Minibinder mutations against a DUF3775 domain-containing protein

The target was a DUF3775 domain-containing protein from Wenxinia, possibly a single domain of it.

Target sequence: MIGIATWKVLEVIELGHELDAAESDFDDYVENLTEDEQAALVALMWVGRGSFDSDDWEDALNTAMTEASHPTAEYLKGTPHFADHLESGLDEMGLSEADDEDEEEDDLLATGDEDEE

Starting binder sequence: MSELKKLFLIFLYKVKNGEPYSTAFLEFRKEARKYRDENGEFSEKEIKKYYKKMYKTRKKYRKYYEKKLNQ

Structure prediction before any mutation:
């Protein structure tokens, strides 16, 4: 576990793609996370951006904890492509594909298309 | 069927019928929160499963959109 549940990271990513409509929700969500969770978001973005290698996770996390002097939501929004960096960070940490064994639901796209009005 | 699965299938139906992905996601989030407030929390494994599936849908979104344009 990287210090924040993967589903929370995905929520931040999706809110970050919709700031025009969801900026208040984004700010509230991120700022109500724990300090540990906020640091994990920043570190994950840095890994996805290539500022830290995924093998250096502890260093990235410690740096995020030590350098936290601004609201995390403002820092993320000020970073170009931050949502894409978070997405890449999940991939680099091996958190986005760990449970692909439940693939029975992938065919719902085709089945749902044919059976629903 | 679990409630998250039901909400995911509704989300998927909306995206496949042309609703913007982000709108459908926010509607899923709202309904999941409403259910949680009334019935208690979902398991983290179940949440993780369906958020990952929605993320995969996001990556496939362009293919569905392009497919409809090329009909």
């Amino acid at each position: 576990m990287i210090g924040i549940a993967t589903w929370k990271v995905l929520e931040v990513i999706e809110l970050g793609h919709e700031l025009d409509a969801a900026e208040s929700d984004f700010d509230d969500y991120v700022e109500n996370l724990t300090e540990d969770e906020q640091a994990a978001l920043v570190a994950l973005m840095w890994v996805g951006r290539g500022s830290f290698d995924s093998d250096d996770w502890e260093d990235a996390l410690n740096t995020a904890m030590t350098e936290a002097s601004h609201p995390t939501a403002e820092y993320l929004k000020g970073t170009p492509h931050f949502a894409d960096h978070l997405e890449s960070g999940l991939d680099e940490m091996g958190l986005s594909e760990a449970d692909d064994e439940d693939e029975e639901e992938d065919d719902l796209l085709a089945t749902g298309d044919e059976d629903e009005e | 069927m679990s409630e998250l699965k039901k909400l995911f299938l509704i989300f998927l139906y909306k995206v496949k019928n042309g609703e913007p992905y982000s709108t459908a996601f926010l509607e899923f989030r709202k309904e999941a929160r409403k259910y949680r407030d009334e019935n208690g929390e979902f398991s983290e494994k179940e949440i993780k499963k369906y958020y990952k599936k929605m993320y995969k849908t996001r990556k496939k979104y362009r293919k569905y959109y392009e497919k409809k344009l090329n009909q």

Nothing was measured in a lab, and every structure and effect described here came from computational prediction.

The first candidate carried R58L in the binder's third helix, where Arg58 formed salt bridges with the target's Glu14 and Glu87 and a hydrogen bond with its His17. Predicted affinity was about unchanged, and the starting design was kept. The pose shifted, Leu58 lay against Glu14, and binder Tyr55 replaced Tyr51 in hydrogen bonding to target Glu11. The rearrangement may have offset the lost charge pairs.

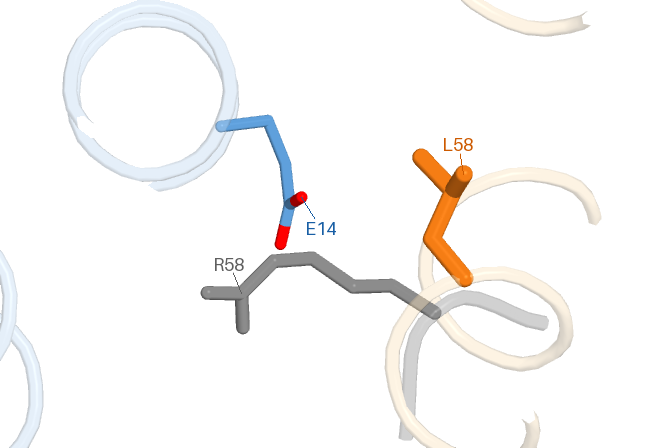
R58L beside target Glu14, with the old binder overlaid on the new pose, the old side chain gray, the new one orange and target residues blue. Each close-up shows one of several predicted models, with close polar atoms joined by dashes; the discussion ignores those that don't recur across predictions.

K52W, in the same helix, replaced a lysine that paired with target Asp100 and hydrogen bonded to the backbone of target Ser96. The predicted effect was positive, and this became the best design so far. Trp52 hydrogen bonded to the target's Thr6 and rested against its Leu10, Ser96 and Glu97, while binder Lys48 and Lys53 gained salt bridges. The broad indole ring probably covered this partly nonpolar patch better than a flexible lysine.

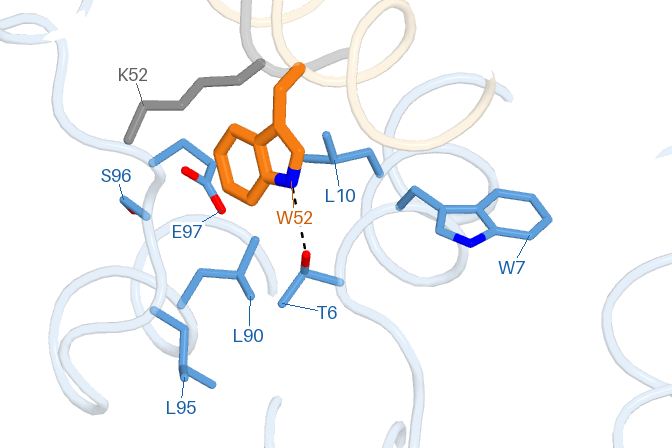
K52W among target Thr6, Trp7, Leu10, Leu90, Leu95, Ser96 and Glu97.

The next candidate combined K16R in the first helix with K60E in the third. Both lysines grazed target Leu109, and Lys60 also brushed target Asp106. It scored level with the best design so far and was set aside. Arg16 stayed marginal, Glu60 had no lasting contact, and the pose moved, costing binder Lys53 its salt bridge to target Glu105.

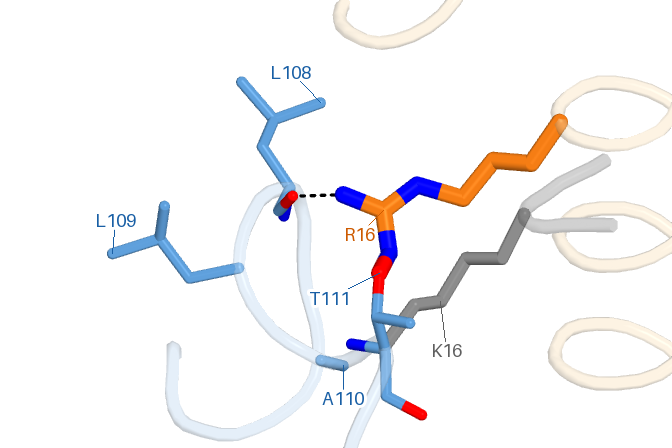
K16R near target Leu108, Leu109, Ala110 and Thr111.

K16R was then tried alone, again replacing the lysine that skimmed target Leu109. The predicted effect was neutral, and Lys16 stayed. Arginine only brushed the target's Leu109 and Ala110, neither of which offered its charge a partner.

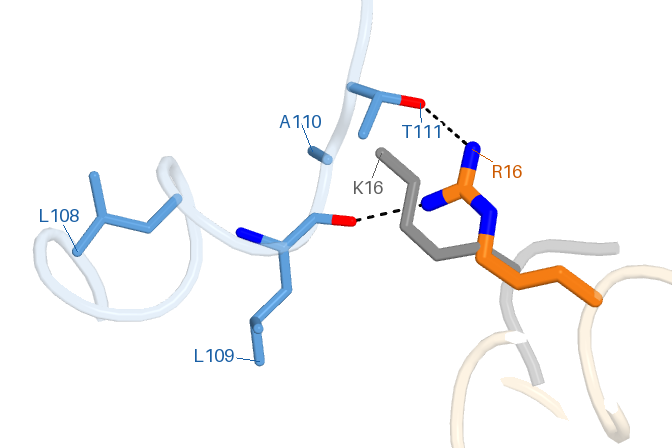
K16R alone, near target Leu108, Leu109, Ala110 and Thr111.

K53R altered the third-helix lysine that paired with Glu105 in the target's acidic tail. Predicted affinity hardly moved, so the mutation was dropped. Arg53 lost the salt bridge and only grazed target Leu108, suggesting that this charge pair contributed little.

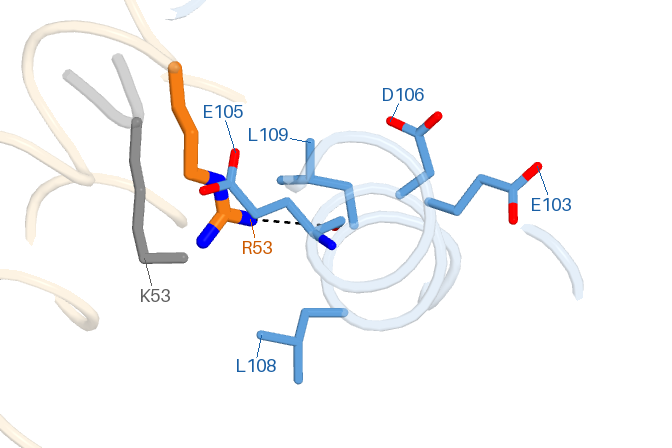
K53R with target Glu103, Glu105, Asp106, Leu108 and Leu109.

E44D shortened a binder glutamate that lightly touched the target's Ala5 and Trp7. It was computed to be neutral and was not kept. Asp44 made no steady contact, and binder Lys48 lost its salt bridge to target Glu97, apparently at little cost.

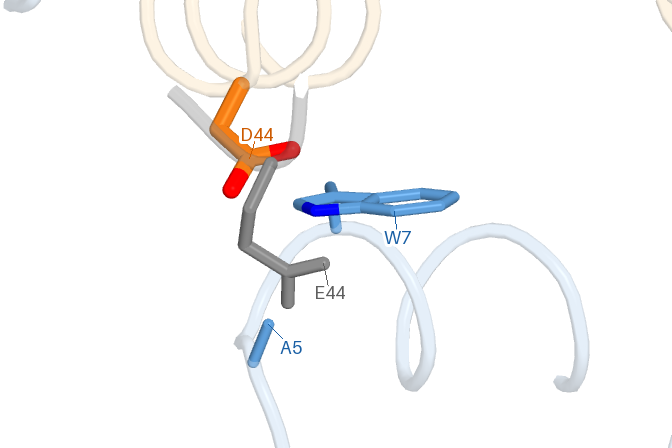
E44D near target Ala5 and Trp7.

The following candidate changed the same glutamate with E44Y and added R62E, farther along the third helix, where arginine brushed the target's His17 and Asp84. It scored below the best design so far and was discarded. Tyr44 settled against target Ala5 and Trp7, while Glu62 lost touch with the target. A new negative charge near such an acidic protein may have hurt, though neither mutation was tested alone.

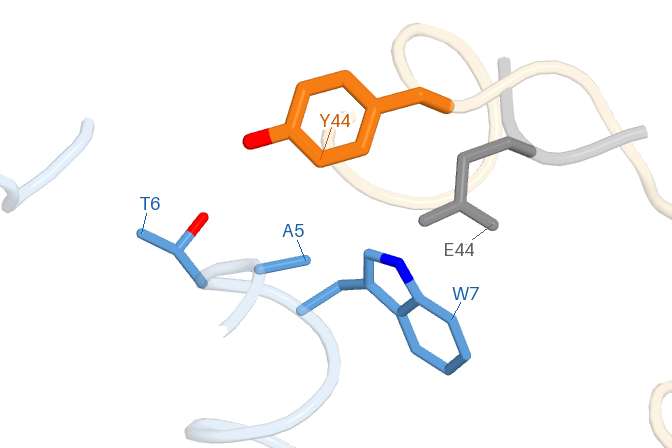
E44Y with target Ala5, Thr6 and Trp7.

F8W, F25M and I47V together changed a residue in each binder helix. Phe8 had lain against target Glu105, Phe25 against target Glu14, and Ile47 against target Trp7. The predicted effect was strongly negative, and all were rejected. The complex could not be modelled with confidence, leaving no contacts to interpret. Altering several hydrophobic side chains at once may have disturbed the helical bundle or its binding face.

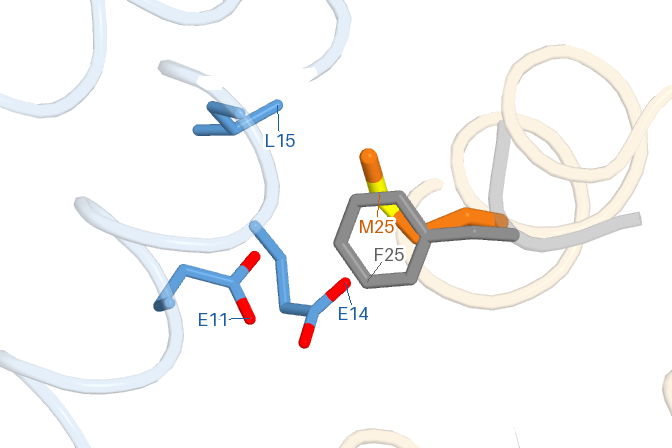
F25M with target Glu11, Glu14 and Leu15.

T57D replaced a third-helix threonine that had no steady contact with the target. Predicted affinity was far lower, and Thr57 was retained. No reliable pose emerged, so contacts did not explain the drop. Aspartate may have been repelled by the acidic tail or destabilized the binder's helix.

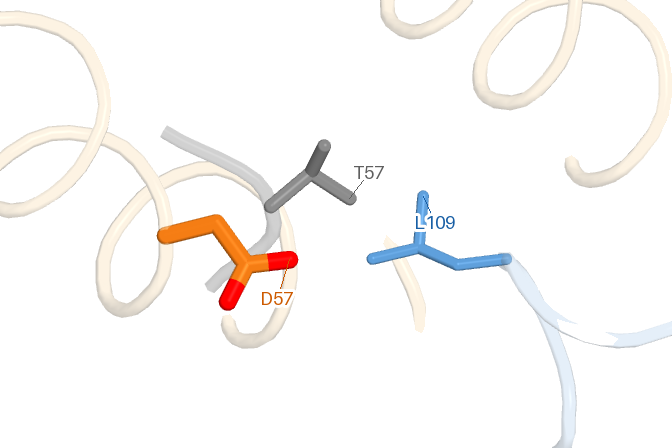
T57D near target Leu109.

K56R changed the neighboring lysine, which touched target Asp99 and formed a salt bridge with target Asp102. The candidate scored about even with the best design so far and was not adopted. Arg56 merely skimmed target Ala98, another hint that individual charge pairs with the tail were dispensable.

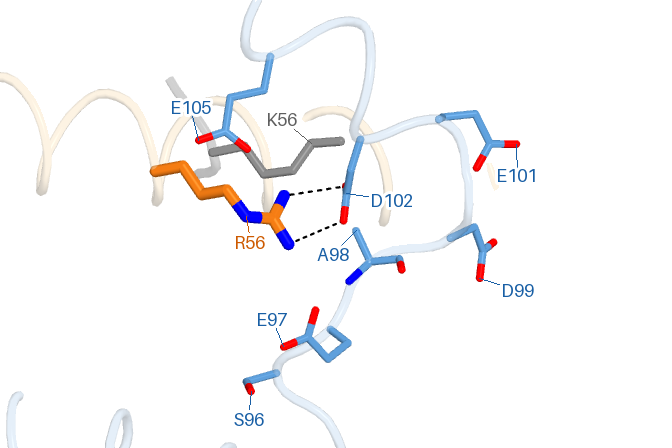
K56R beside target Ser96, Glu97, Ala98, Asp99, Glu101, Asp102 and Glu105.

In the binder's second helix, L26T replaced a leucine resting on the target's Glu18 and Ala22. It was computed to be highly unfavorable, and Leu26 stayed. The variant could not be placed confidently. Threonine is shorter, more polar and less suited to a helix, so it plausibly failed to maintain that packing.

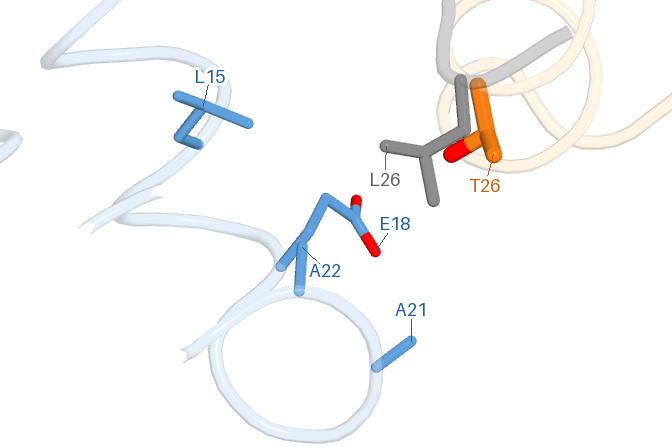
L26T overlaid on the earlier design's pose, with target Leu15, Glu18, Ala21 and Ala22.

L26Q changed that leucine again, together with R29Y, which replaced an arginine that paired with target Glu11 and lay against target Leu15. Predicted affinity was lower, and neither was kept. In a shifted pose, Gln26 touched target Ala21 and Tyr29 hydrogen bonded to Glu11, while binder Tyr51 lost its own bond to Glu11. Both polar replacements for Leu26 were consistent with a need for nonpolar packing, but the lost salt bridge could also have mattered here.

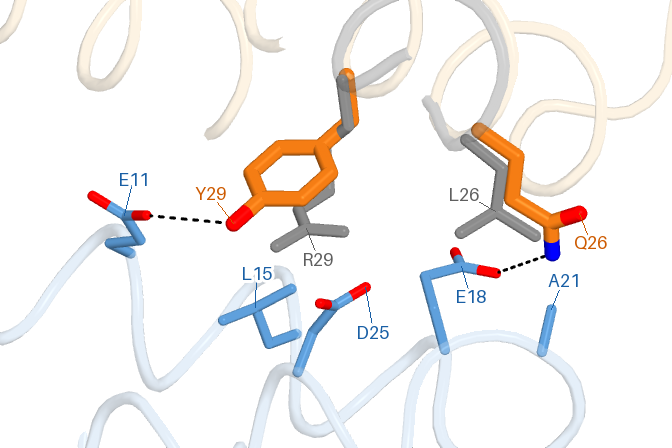
R29Y and L26Q with target Glu11, Leu15, Glu18, Ala21 and Asp25, the old binder overlaid on the new pose.

The next candidate paired I47L with K60E. Binder Ile47 sat against target Trp7, and Lys60 grazed the target's Asp106 and Leu109. It scored above the best design so far, and both mutations were carried forward. Leu47 still met Trp7, and Glu60 made no lasting contact. Leucine may have fitted the ring or the helix better, since K60E had brought no gain alongside K16R, but I47L was never isolated.

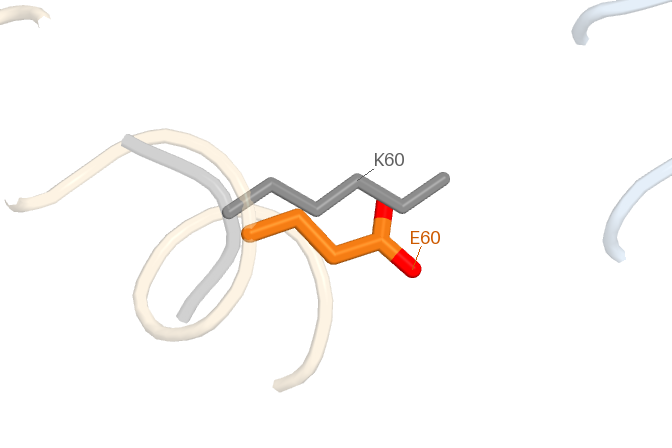
K60E with the old binder overlaid on the new pose and no target residue close enough to draw.

K5E, R33Y, K48E and Y55V were then introduced together. Binder Lys5 and Arg33 had no steady target contacts, Lys48 brushed the target's Thr6, Trp7 and Glu97, and Tyr55 lay on target Leu10 and hydrogen bonded to target Glu87. The predicted effect was positive, and the whole set was kept. The pose shifted, with Tyr33 hydrogen bonding to target Glu11, Val55 meeting target Glu14, and binder Tyr21 gaining a hydrogen bond to Glu14. Glu5 stayed clear of the target, while Glu48 touched Thr6 but sat near the like charge of Glu97. Better engagement of the target's first helix may have outweighed that repulsion, though no single mutation could be credited.

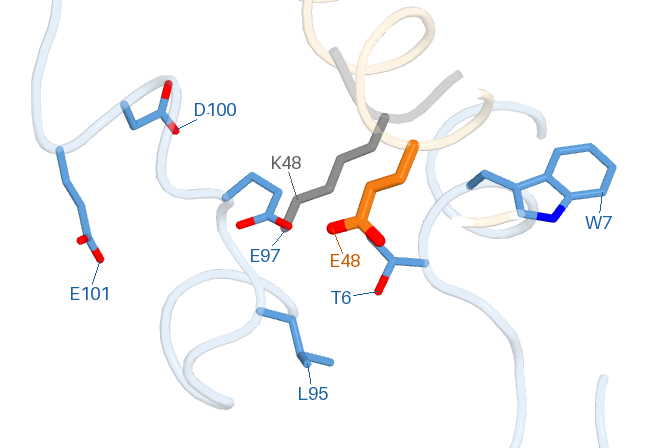
K48E with target Thr6, Trp7, Leu95, Glu97, Asp100 and Glu101.

Another candidate combined F25L and A32M in the second helix with E41P in the loop after it. Phe25 rested on the target's Glu14 and Leu15, while Ala32 and Glu41 made no steady contact. The combination was computed to be favorable and became the best design so far. Leu25 preserved the packing, Met32 lightly touched target Trp7 and Glu11, and binder Tyr33 now also lay against Glu11. Pro41 stayed off the interface. A closer fit or a stiffer loop could have helped, but the contributions were not separable.

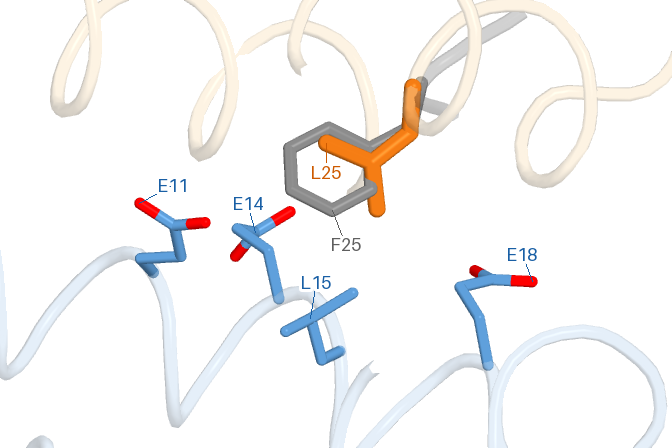
F25L with target Glu11, Glu14, Leu15 and Glu18.

Y65M replaced a tyrosine late in the third helix that had no lasting contact with the target. Predicted affinity was higher, and the mutation was kept. Met65 made no steady contact either, so the interface offered no explanation, and an effect within the binder was one possibility.

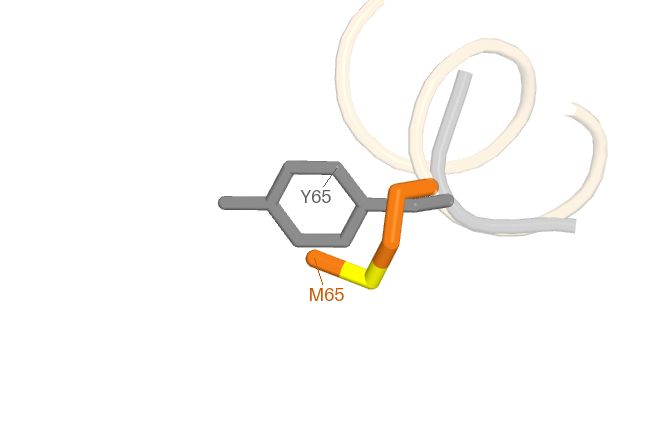
Y65M, with no target residue close enough to draw.

That candidate was the best overall, scoring far above the start with a confidently predicted interface. It carried K5E, F25L, A32M, R33Y, E41P, I47L, K48E, K52W, Y55V, K60E and Y65M.

Final binder sequence: MSELEKLFLIFLYKVKNGEPYSTALLEFRKEMYKYRDENGPFSEKELEKYYWKMVKTRKEYRKYMEKKLNQ

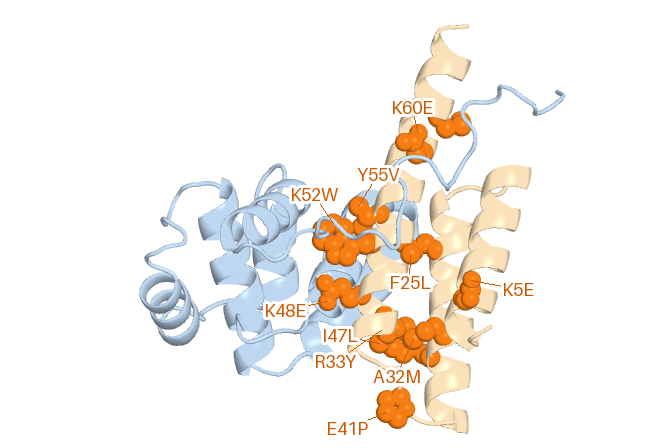
The final complex, with the target pale blue, the binder pale orange and side chains that differ from the start as orange spheres.

The predictions favored a binder whose second and third helices covered the target's first helix with nonpolar side chains. Trp52 against target Leu10, Leu90, Ser96 and Glu97 was the clearest gain at the interface. The best design also placed Leu47 on target Trp7, Leu25 on target Glu14 and Leu15, and Leu26 on target Ala22. Hydrogen bond donors and positive charges met the target's glutamates: binder Arg29, Tyr33 and Tyr51 at Glu11, and Tyr21 and Arg58 at Glu14, although Arg58 had proved replaceable early on. Binder Lys59 and Arg62 paired with target Glu87 and Glu18, while Leu12, Val15 and Thr57 helped enclose the tail's Leu109.

The predictions argued against a polar residue at binder position 26 and aspartate at 57, and less clearly against the combinations that removed Arg29 or Arg62. Swapping lysine for arginine near the tail gained nothing. Added negative charge seemed to depend on its location, since glutamates at binder positions 5, 48 and 60 were all tolerated in the best design.